# Shaping a nanobody against a protein E-like surface

A surface that mixes charged and nonpolar side chains poses a double problem for a binder. Covering the nonpolar groups is favorable, but each charge that loses its water in the process needs a new partner. The target here, a surface-adhesin protein E-like domain-containing protein from Burkholderiales, presented such a site, with glutamates and arginines among leucines, valines and tyrosines.

Target sequence: MQVSFIFDTTMRPSRFSVVAFVLTSLMAWAAPASAEWSELVKEEEATYYFDKEAVMPVHVSRYAWVLTDLPKGEKTPTGENYKSMMLRVRMYCKNDTVVRLSVSYFDKQMGKGKEVASDDVHEWRPREYPIRPNTYLAALKKEVCGGSKAASG

Starting nanobody: QVQLQESGGGLVQAGGSLRLSCTTSGFLNSRSLISWFRQAPGEEREFVGEIRWSSGSTRYADSVKGRFTISRDNAKNTFYLQMNSLKTEDTAVYYCARLLRFFADFPGENGDPWGQGTQVTVSS

The two are predicted to dock like this:
Amino acid sequence: MQVSFIFDTTMRPSRFSVVAFVLTSLMAWAAPASAEWSELVKEEEATYYFDKEAVMPVHVSRYAWVLTDLPKGEKTPTGENYKSMMLRVRMYCKNDTVVRLSVSYFDKQMGKGKEVASDDVHEWRPREYPIRPNTYLAALKKEVCGGSKAASG
Amino acid sequence: QVQLQESGGGLVQAGGSLRLSCTTSGFLNSRSLISWFRQAPGEEREFVGEIRWSSGSTRYADSVKGRFTISRDNAKNTFYLQMNSLKTEDTAVYYCARLLRFFADFPGENGDPWGQGTQVTVSS
Repeated sequence: MQVSFIFDTTMRPSRFSVVAFVLTSLMAWAAPASAEWSELVKEEEATYYFDKEAVMPVHVSRYAWVLTDLPKGEKTPTGENYKSMMLRVRMYCKNDTVVRLSVSYFDKQMGKGKEVASDDVHEWRPREYPIRPNTYLAALKKEVCGGSKAASG
Repeated sequence: QVQLQESGGGLVQAGGSLRLSCTTSGFLNSRSLISWFRQAPGEEREFVGEIRWSSGSTRYADSVKGRFTISRDNAKNTFYLQMNSLKTEDTAVYYCARLLRFFADFPGENGDPWGQGTQVTVSS
């Protein structure tokens, strides 16, 4: 590496390329490992998170994941015990509507442990639901449809 | 199984008031919501408001906030929708339903019980 880095062109990577290569490798590794749940709403028996790094804008729609964390646990509609729920939604930023795309239930908090149940949209025409005011979905819409957020937007 | 029945609908002039009742039978628990929806002819059901059984806290659609109030009478297992300053746009069949708190954002996905509805007509 001595002569190549000293002359930069023979380094392929050059002395800047070597630094950039190392920094790029560290950045790439750190970026995927640092993606985490951001707190959206805290209520008395549940905390709601979303993955802001995984928000996918598609025209006027936003695809997003919500994690519901339930320290005391709950039962699924089919009776399984769970402590967290991961919800995938499509939000339509021009209306107050949401589509449920999938739901997965986990036996530990924060999406950890075993998936004990799941349900995905099977239909070619997904059902739109009104967003109830002052809910985690209303807060999610503000976060993903705000558009002009400072650093993120 | 929870059963619900609405009552108190009728004809009222714009600017008037009306109180709807939702009488419940069966067991309600800490996860239960009593939710009001309405449906005008040719339109989809619209959320109006809800009350949480355990805490009594309420939520309202923006179109009715400040005009409609949900309350309960624990002694009668009855929930009320007080509708004030009524507009012709409030004309609809009004439904109450028992939803479960963590599944209420997608009503109808879990076999939730609904009342049969009561007609409210607001004349100009």

All structures and binding outcomes below were predicted by computer, and none was measured. Residues were numbered sequentially along each chain, without an antibody numbering scheme. Each mutant was built from and compared with the current lead, initially the starting nanobody.

## CDR3 and the neighboring CDR2

According to the structural model, F102->L/D105->I greatly decreased binding. Binder F102 had rested against target A46, L70 and E74, while binder D105 had formed a salt bridge with target R132 and a hydrogen bond with target Y136. The mutant could not be placed reliably. Losing the ring, the carboxylate or both may have been responsible.

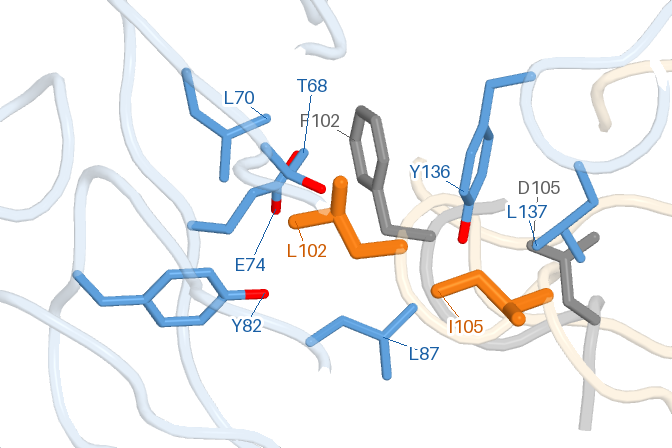
F102->L/D105->I near target L70, E74 and Y136, with old side chains in gray, new ones in orange and target residues in blue. Dashes in these pictures mark polar contacts in a single prediction; the text follows the consensus of the predictions, so the two can differ.

Versus the current lead, D105->Y/E109->A was predicted to bind far worse. Binder D105 and E109 had paired with target R132 and R100, respectively, and E109 had also hydrogen-bonded to target Y129. No dependable complex emerged, plausibly because neither tyrosine nor alanine could balance an arginine's charge.

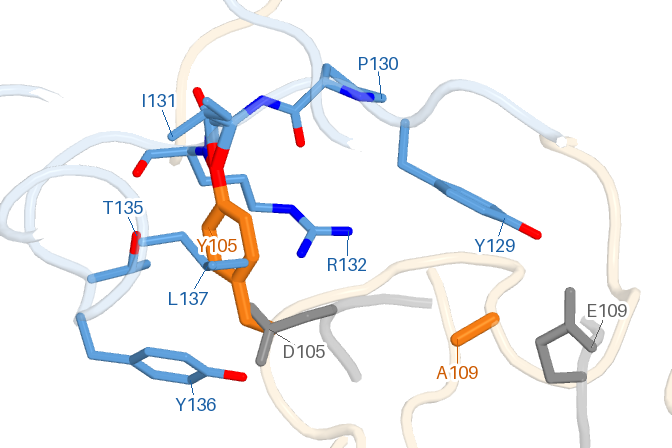
D105->Y/E109->A beside target Y129, R132 and Y136.

For R59->W/F102->H, the computed verdict was strongly stabilizing for binding, and this mutant became the current lead. Binder R59 had paired with target E43 but lay near the like charge of target R132, whereas the neutral tryptophan leaned on target P133. Binder H102 fitted against target Y48, T68 and M85, with a hydrogen bond to Y82 and a backbone hydrogen bond to Y136. A ring capable of hydrogen bonding may have suited these tyrosines, although the two substitutions were not separated.

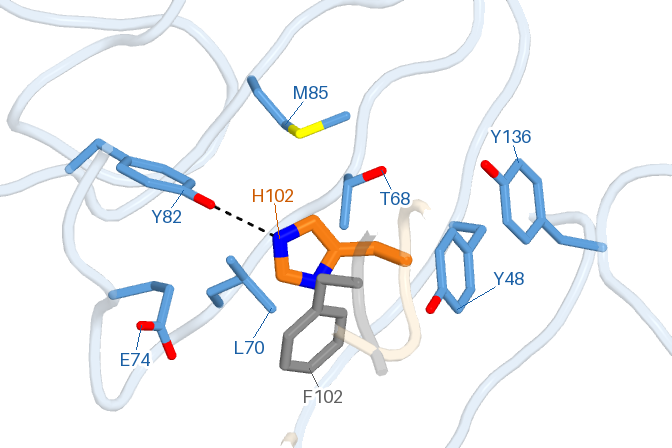
F102->H among target Y48, T68, Y82, M85 and Y136.

## Contacts with charged target residues

The N29->S/L100->P mutant was dropped, with much weaker predicted binding. In the current lead, binder N29 hydrogen-bonded to target E74, and binder L100 lay against the same glutamate. The mutant had no well-defined position on the target. Proline restricts the backbone and might have distorted CDR3, but it was not tested alone.

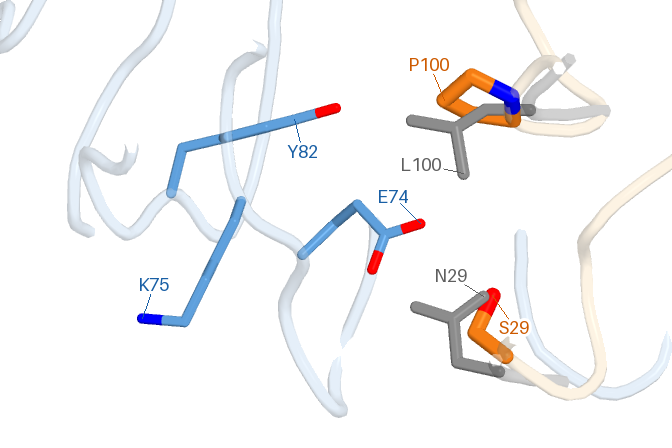
N29->S/L100->P near target E74, K75 and Y82.

In the model, E50->D/E109->M decreased binding. The shorter acid at binder position 50 kept its salt bridge with target R132. Methionine at 109 touched target R100 and V103 but lacked the glutamate's hydrogen bond to target Y129, suggesting that new packing did not repay the polar contacts lost.

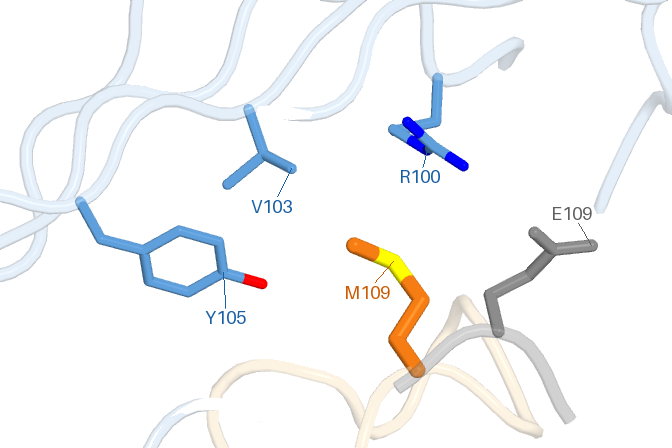
E109->M near target R100, V103 and Y105, with the old binder overlaid on the new pose.

## The central residues of CDR3

Compared with the current lead, F106->I was expected to bind far worse. Binder F106 had nestled among target L87, V98, R100, Y129 and L137, and with isoleucine no reliable arrangement was found. This single substitution isolated the position: a smaller, branched side chain apparently could not stand in for the broad, flat ring, despite being hydrophobic.

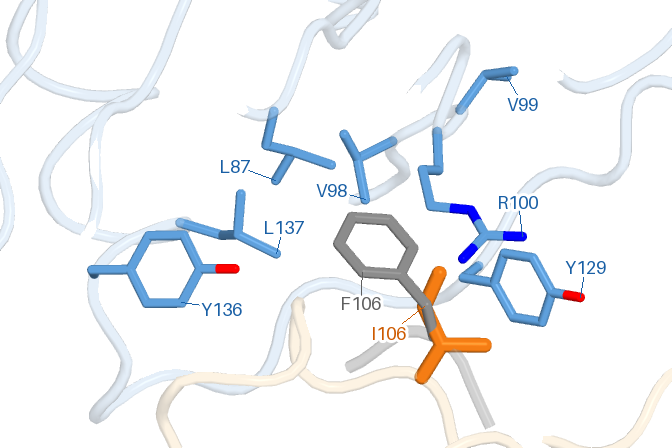
F106->I among target L87, V98, R100, Y129 and L137.

The pair D105->Y/F106->I was computed to be severely destabilizing for binding. It repeated the isoleucine substitution and also removed the binder acid that paired with target R132. The binding geometry was again uncertain, so an aromatic ring at the adjacent position offered no evident rescue.

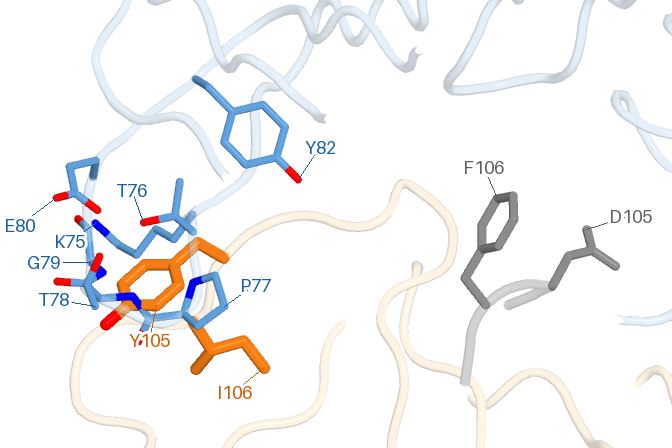
D105->Y/F106->I overlaid on the earlier design's pose, with target K75, T76, P77 and Y82.

The W59->I/H102->F mutant was set aside, as its modelled binding was far poorer. Binder I59 still reached target P133 and also touched R132. Phenylalanine at 102 returned to target A46 and L70, giving up the histidine's hydrogen bonds to target Y82 and Y136. This supported a role for histidine, although position 59 had again changed with it.

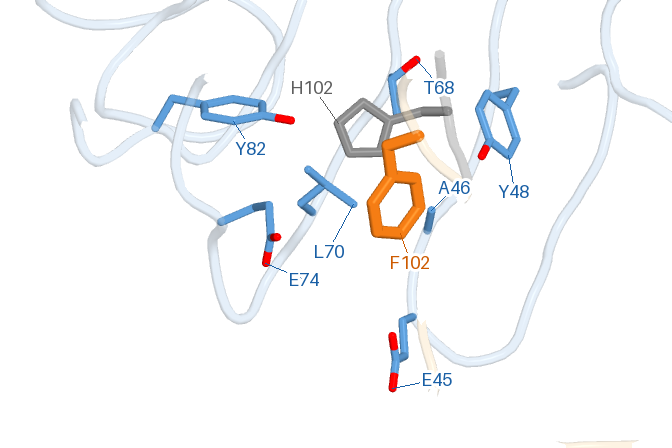
H102->F near target A46, Y48, L70 and Y82.

## The CDR3 flank and CDR1

The model indicated that E109->D/N110->G sharply reduced binding. Binder E109 had hydrogen-bonded to target Y129, and binder N110 to target R100. No trustworthy complex was obtained. A shorter acid has less reach, and glycine both removes a side chain and loosens the backbone, so either could have unsettled the loop.

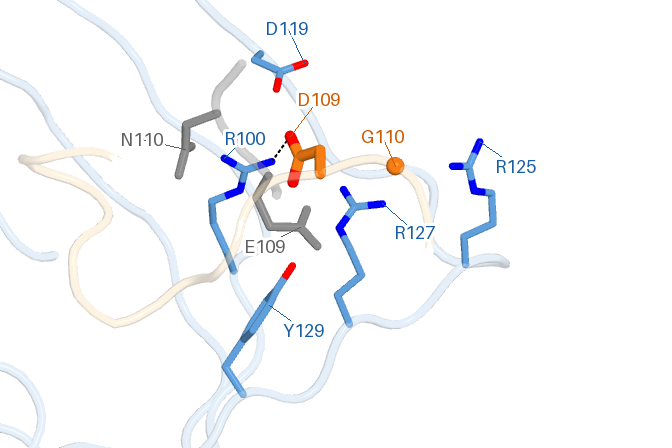
E109->D/N110->G beside target R100, R127 and Y129.

Against the current lead, S30->Q/G111->Y had far weaker predicted binding. Binder S30 had hydrogen-bonded to target E45, while binder G111 only grazed target P77. Both replacements added bulk, making crowding a possibility, but the mutant's placement was too uncertain to show a cause.

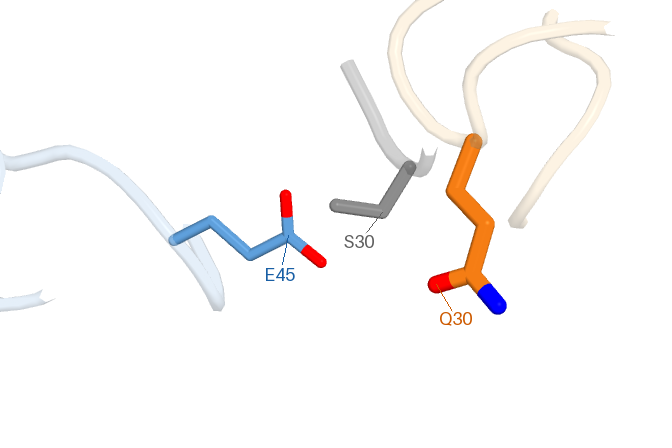
S30->Q beside target E45.

For S30->K/F106->W, the prediction was a large destabilization of binding. Lysine might in principle have paired with target E45, the serine's former partner, yet no convincing bound structure resulted. Tryptophan may have been too large for the space that binder F106 had filled between target L87, Y129 and L137.

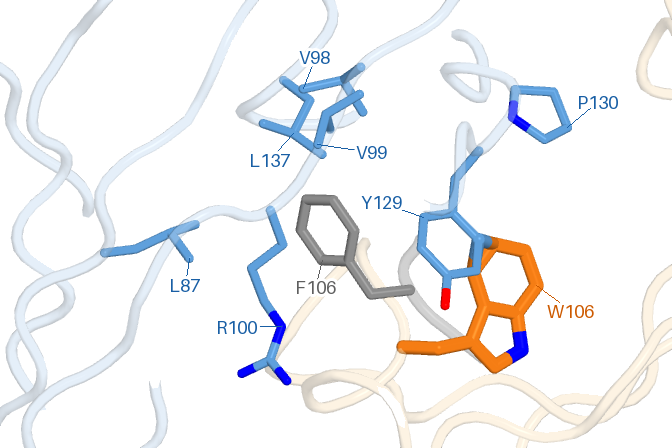
F106->W among target L87, V98, Y129 and L137.

The S30->R/F106->Y mutant was discarded, being expected to bind much worse. It altered the same contacts and likewise lacked a reliable placement. Tyrosine retained the ring but added a hydroxyl, which could be costly to bury near target V98 and L137. The long arginine at binder position 30 could also have contributed.

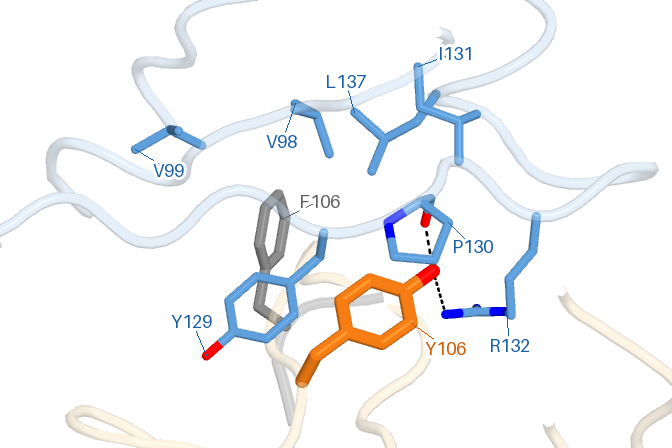
F106->Y near target V98, Y129, P130 and L137.

## The rim and the arginine contacts

According to the model, R31->N/W59->Q increased binding, and both substitutions were carried forward. Binder R31 had hydrogen-bonded to target Y48 and touched L70, whereas asparagine only brushed that area. Binder Q59 gave up the tryptophan's contact with target P133 and found no steady partner. Although binder S30 gained packing against target E45, the contacts did not readily explain the improvement.

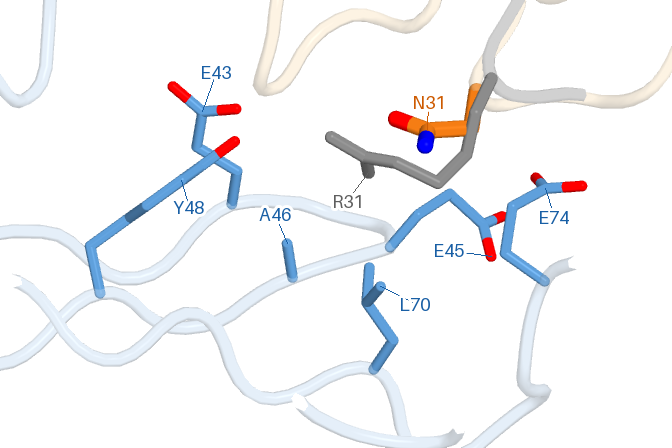
R31->N near target E45, Y48, L70 and E74.

Relative to this new lead, D105->G/E109->D was predicted to bind far worse. Glycine lost the packing of binder D105 against target L137, although binder D109 formed a salt bridge with target R100 and kept the hydrogen bond to target Y129. The nanobody shifted, and CDR1 lost its hydrogen bonds to target E45 and E74. A favorable local pair thus seemed insufficient to offset changes across the interface.

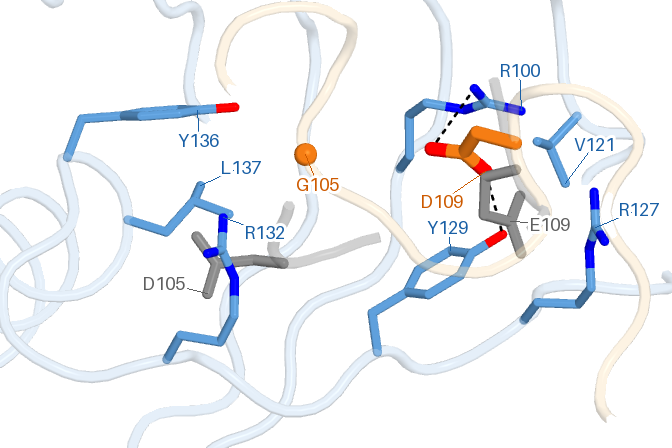
D105->G/E109->D with target R100, Y129, R132 and L137.

The single substitution N29->S was computed to stabilize binding and joined the current lead. Both asparagine and serine hydrogen-bonded to target E74, so the contacts gave no clear reason, though the smaller serine may have made that bond more easily. In hindsight, proline became the likelier cause of the loss with N29->S/L100->P.

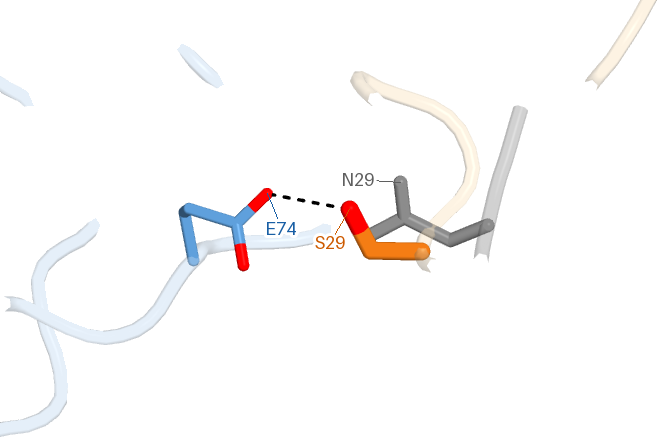
N29->S beside target E74.

The N31->L/Q59->R mutant brought no appreciable gain or loss in predicted binding and was not retained. Leucine traded the hydrogen bond that binder N31 now made to target E74 for packing against target L70 and E74. Binder R59 touched target R132 but brought like charges together. These effects may have cancelled, or each may have been small.

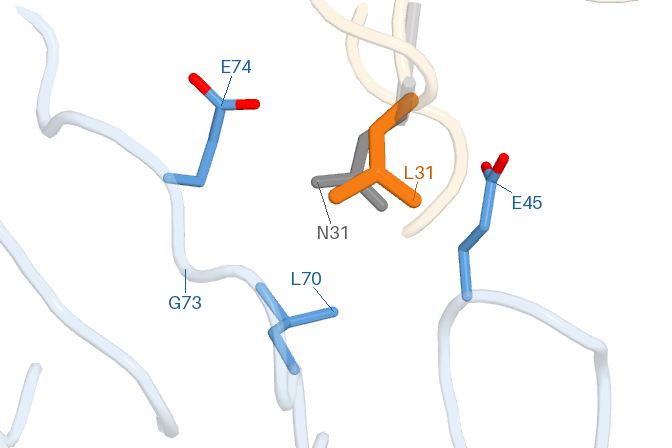
N31->L near target E45, L70 and E74.

In the structural model, R52->G/F106->R greatly weakened binding. Binder R52 had made only glancing contact with target E43, so glycine removed little direct interaction. Arginine at 106 hydrogen-bonded to target Y129 but lost the ring's contacts with target L87, V98 and L137 and placed a positive charge beside target R100. The salt bridge from binder D105 to target R132 also disappeared.

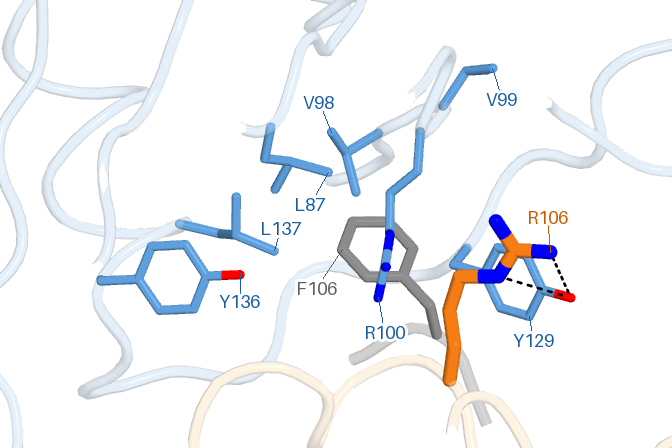
F106->R among target L87, V98, R100, Y129 and L137.

## The interface as a whole

The best design carried N29->S/R31->N/R59->Q/F102->H relative to the start. Its interface was modelled with confidence, and it was predicted to bind far better than the starting nanobody.

Final sequence: QVQLQESGGGLVQAGGSLRLSCTTSGFLSSNSLISWFRQAPGEEREFVGEIRWSSGSTQYADSVKGRFTISRDNAKNTFYLQMNSLKTEDTAVYYCARLLRHFADFPGENGDPWGQGTQVTVSS

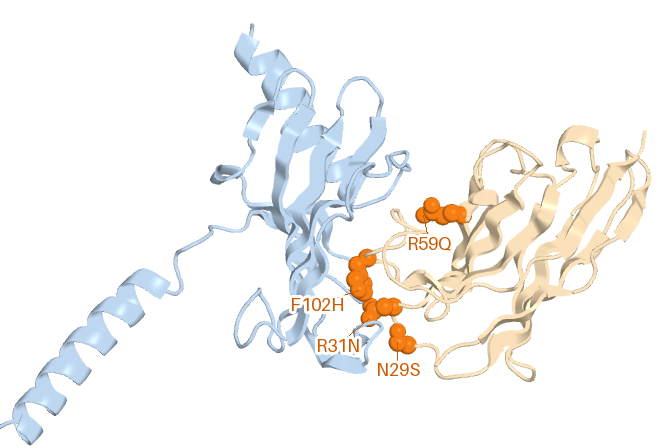
The final complex, with the target in pale blue, the binder in pale orange and side chains that differ from the start as orange spheres.

The predictions favored an interface carried mainly by CDR3, with rings matched to their surroundings. At binder position 106 they favored phenylalanine against target L87, V98, Y129 and L137. At 102 they favored designs with histidine, which could pack while hydrogen-bonding to target Y82, although this evidence came from paired substitutions. Binder F103 and P107 added packing but were never varied.

Around these rings, the favored designs gave the target's polar groups partners. Binder E50 and D105 paired with target R132, binder R101 with target E43, and binder E109 and N110 hydrogen-bonded to target Y129 and R100. In CDR1, serines at 29 and 30 offered small hydrogen-bond donors to target E74 and E45. Binder positions 31 and 59 appeared more tolerant, with neutral amides in the best design.

The predictions argued most directly against replacing binder F106. With less certainty about individual causes, they also disfavored removing the acid at 105, shortening or neutralizing the one at 109, placing proline at 100, and putting long side chains at 30.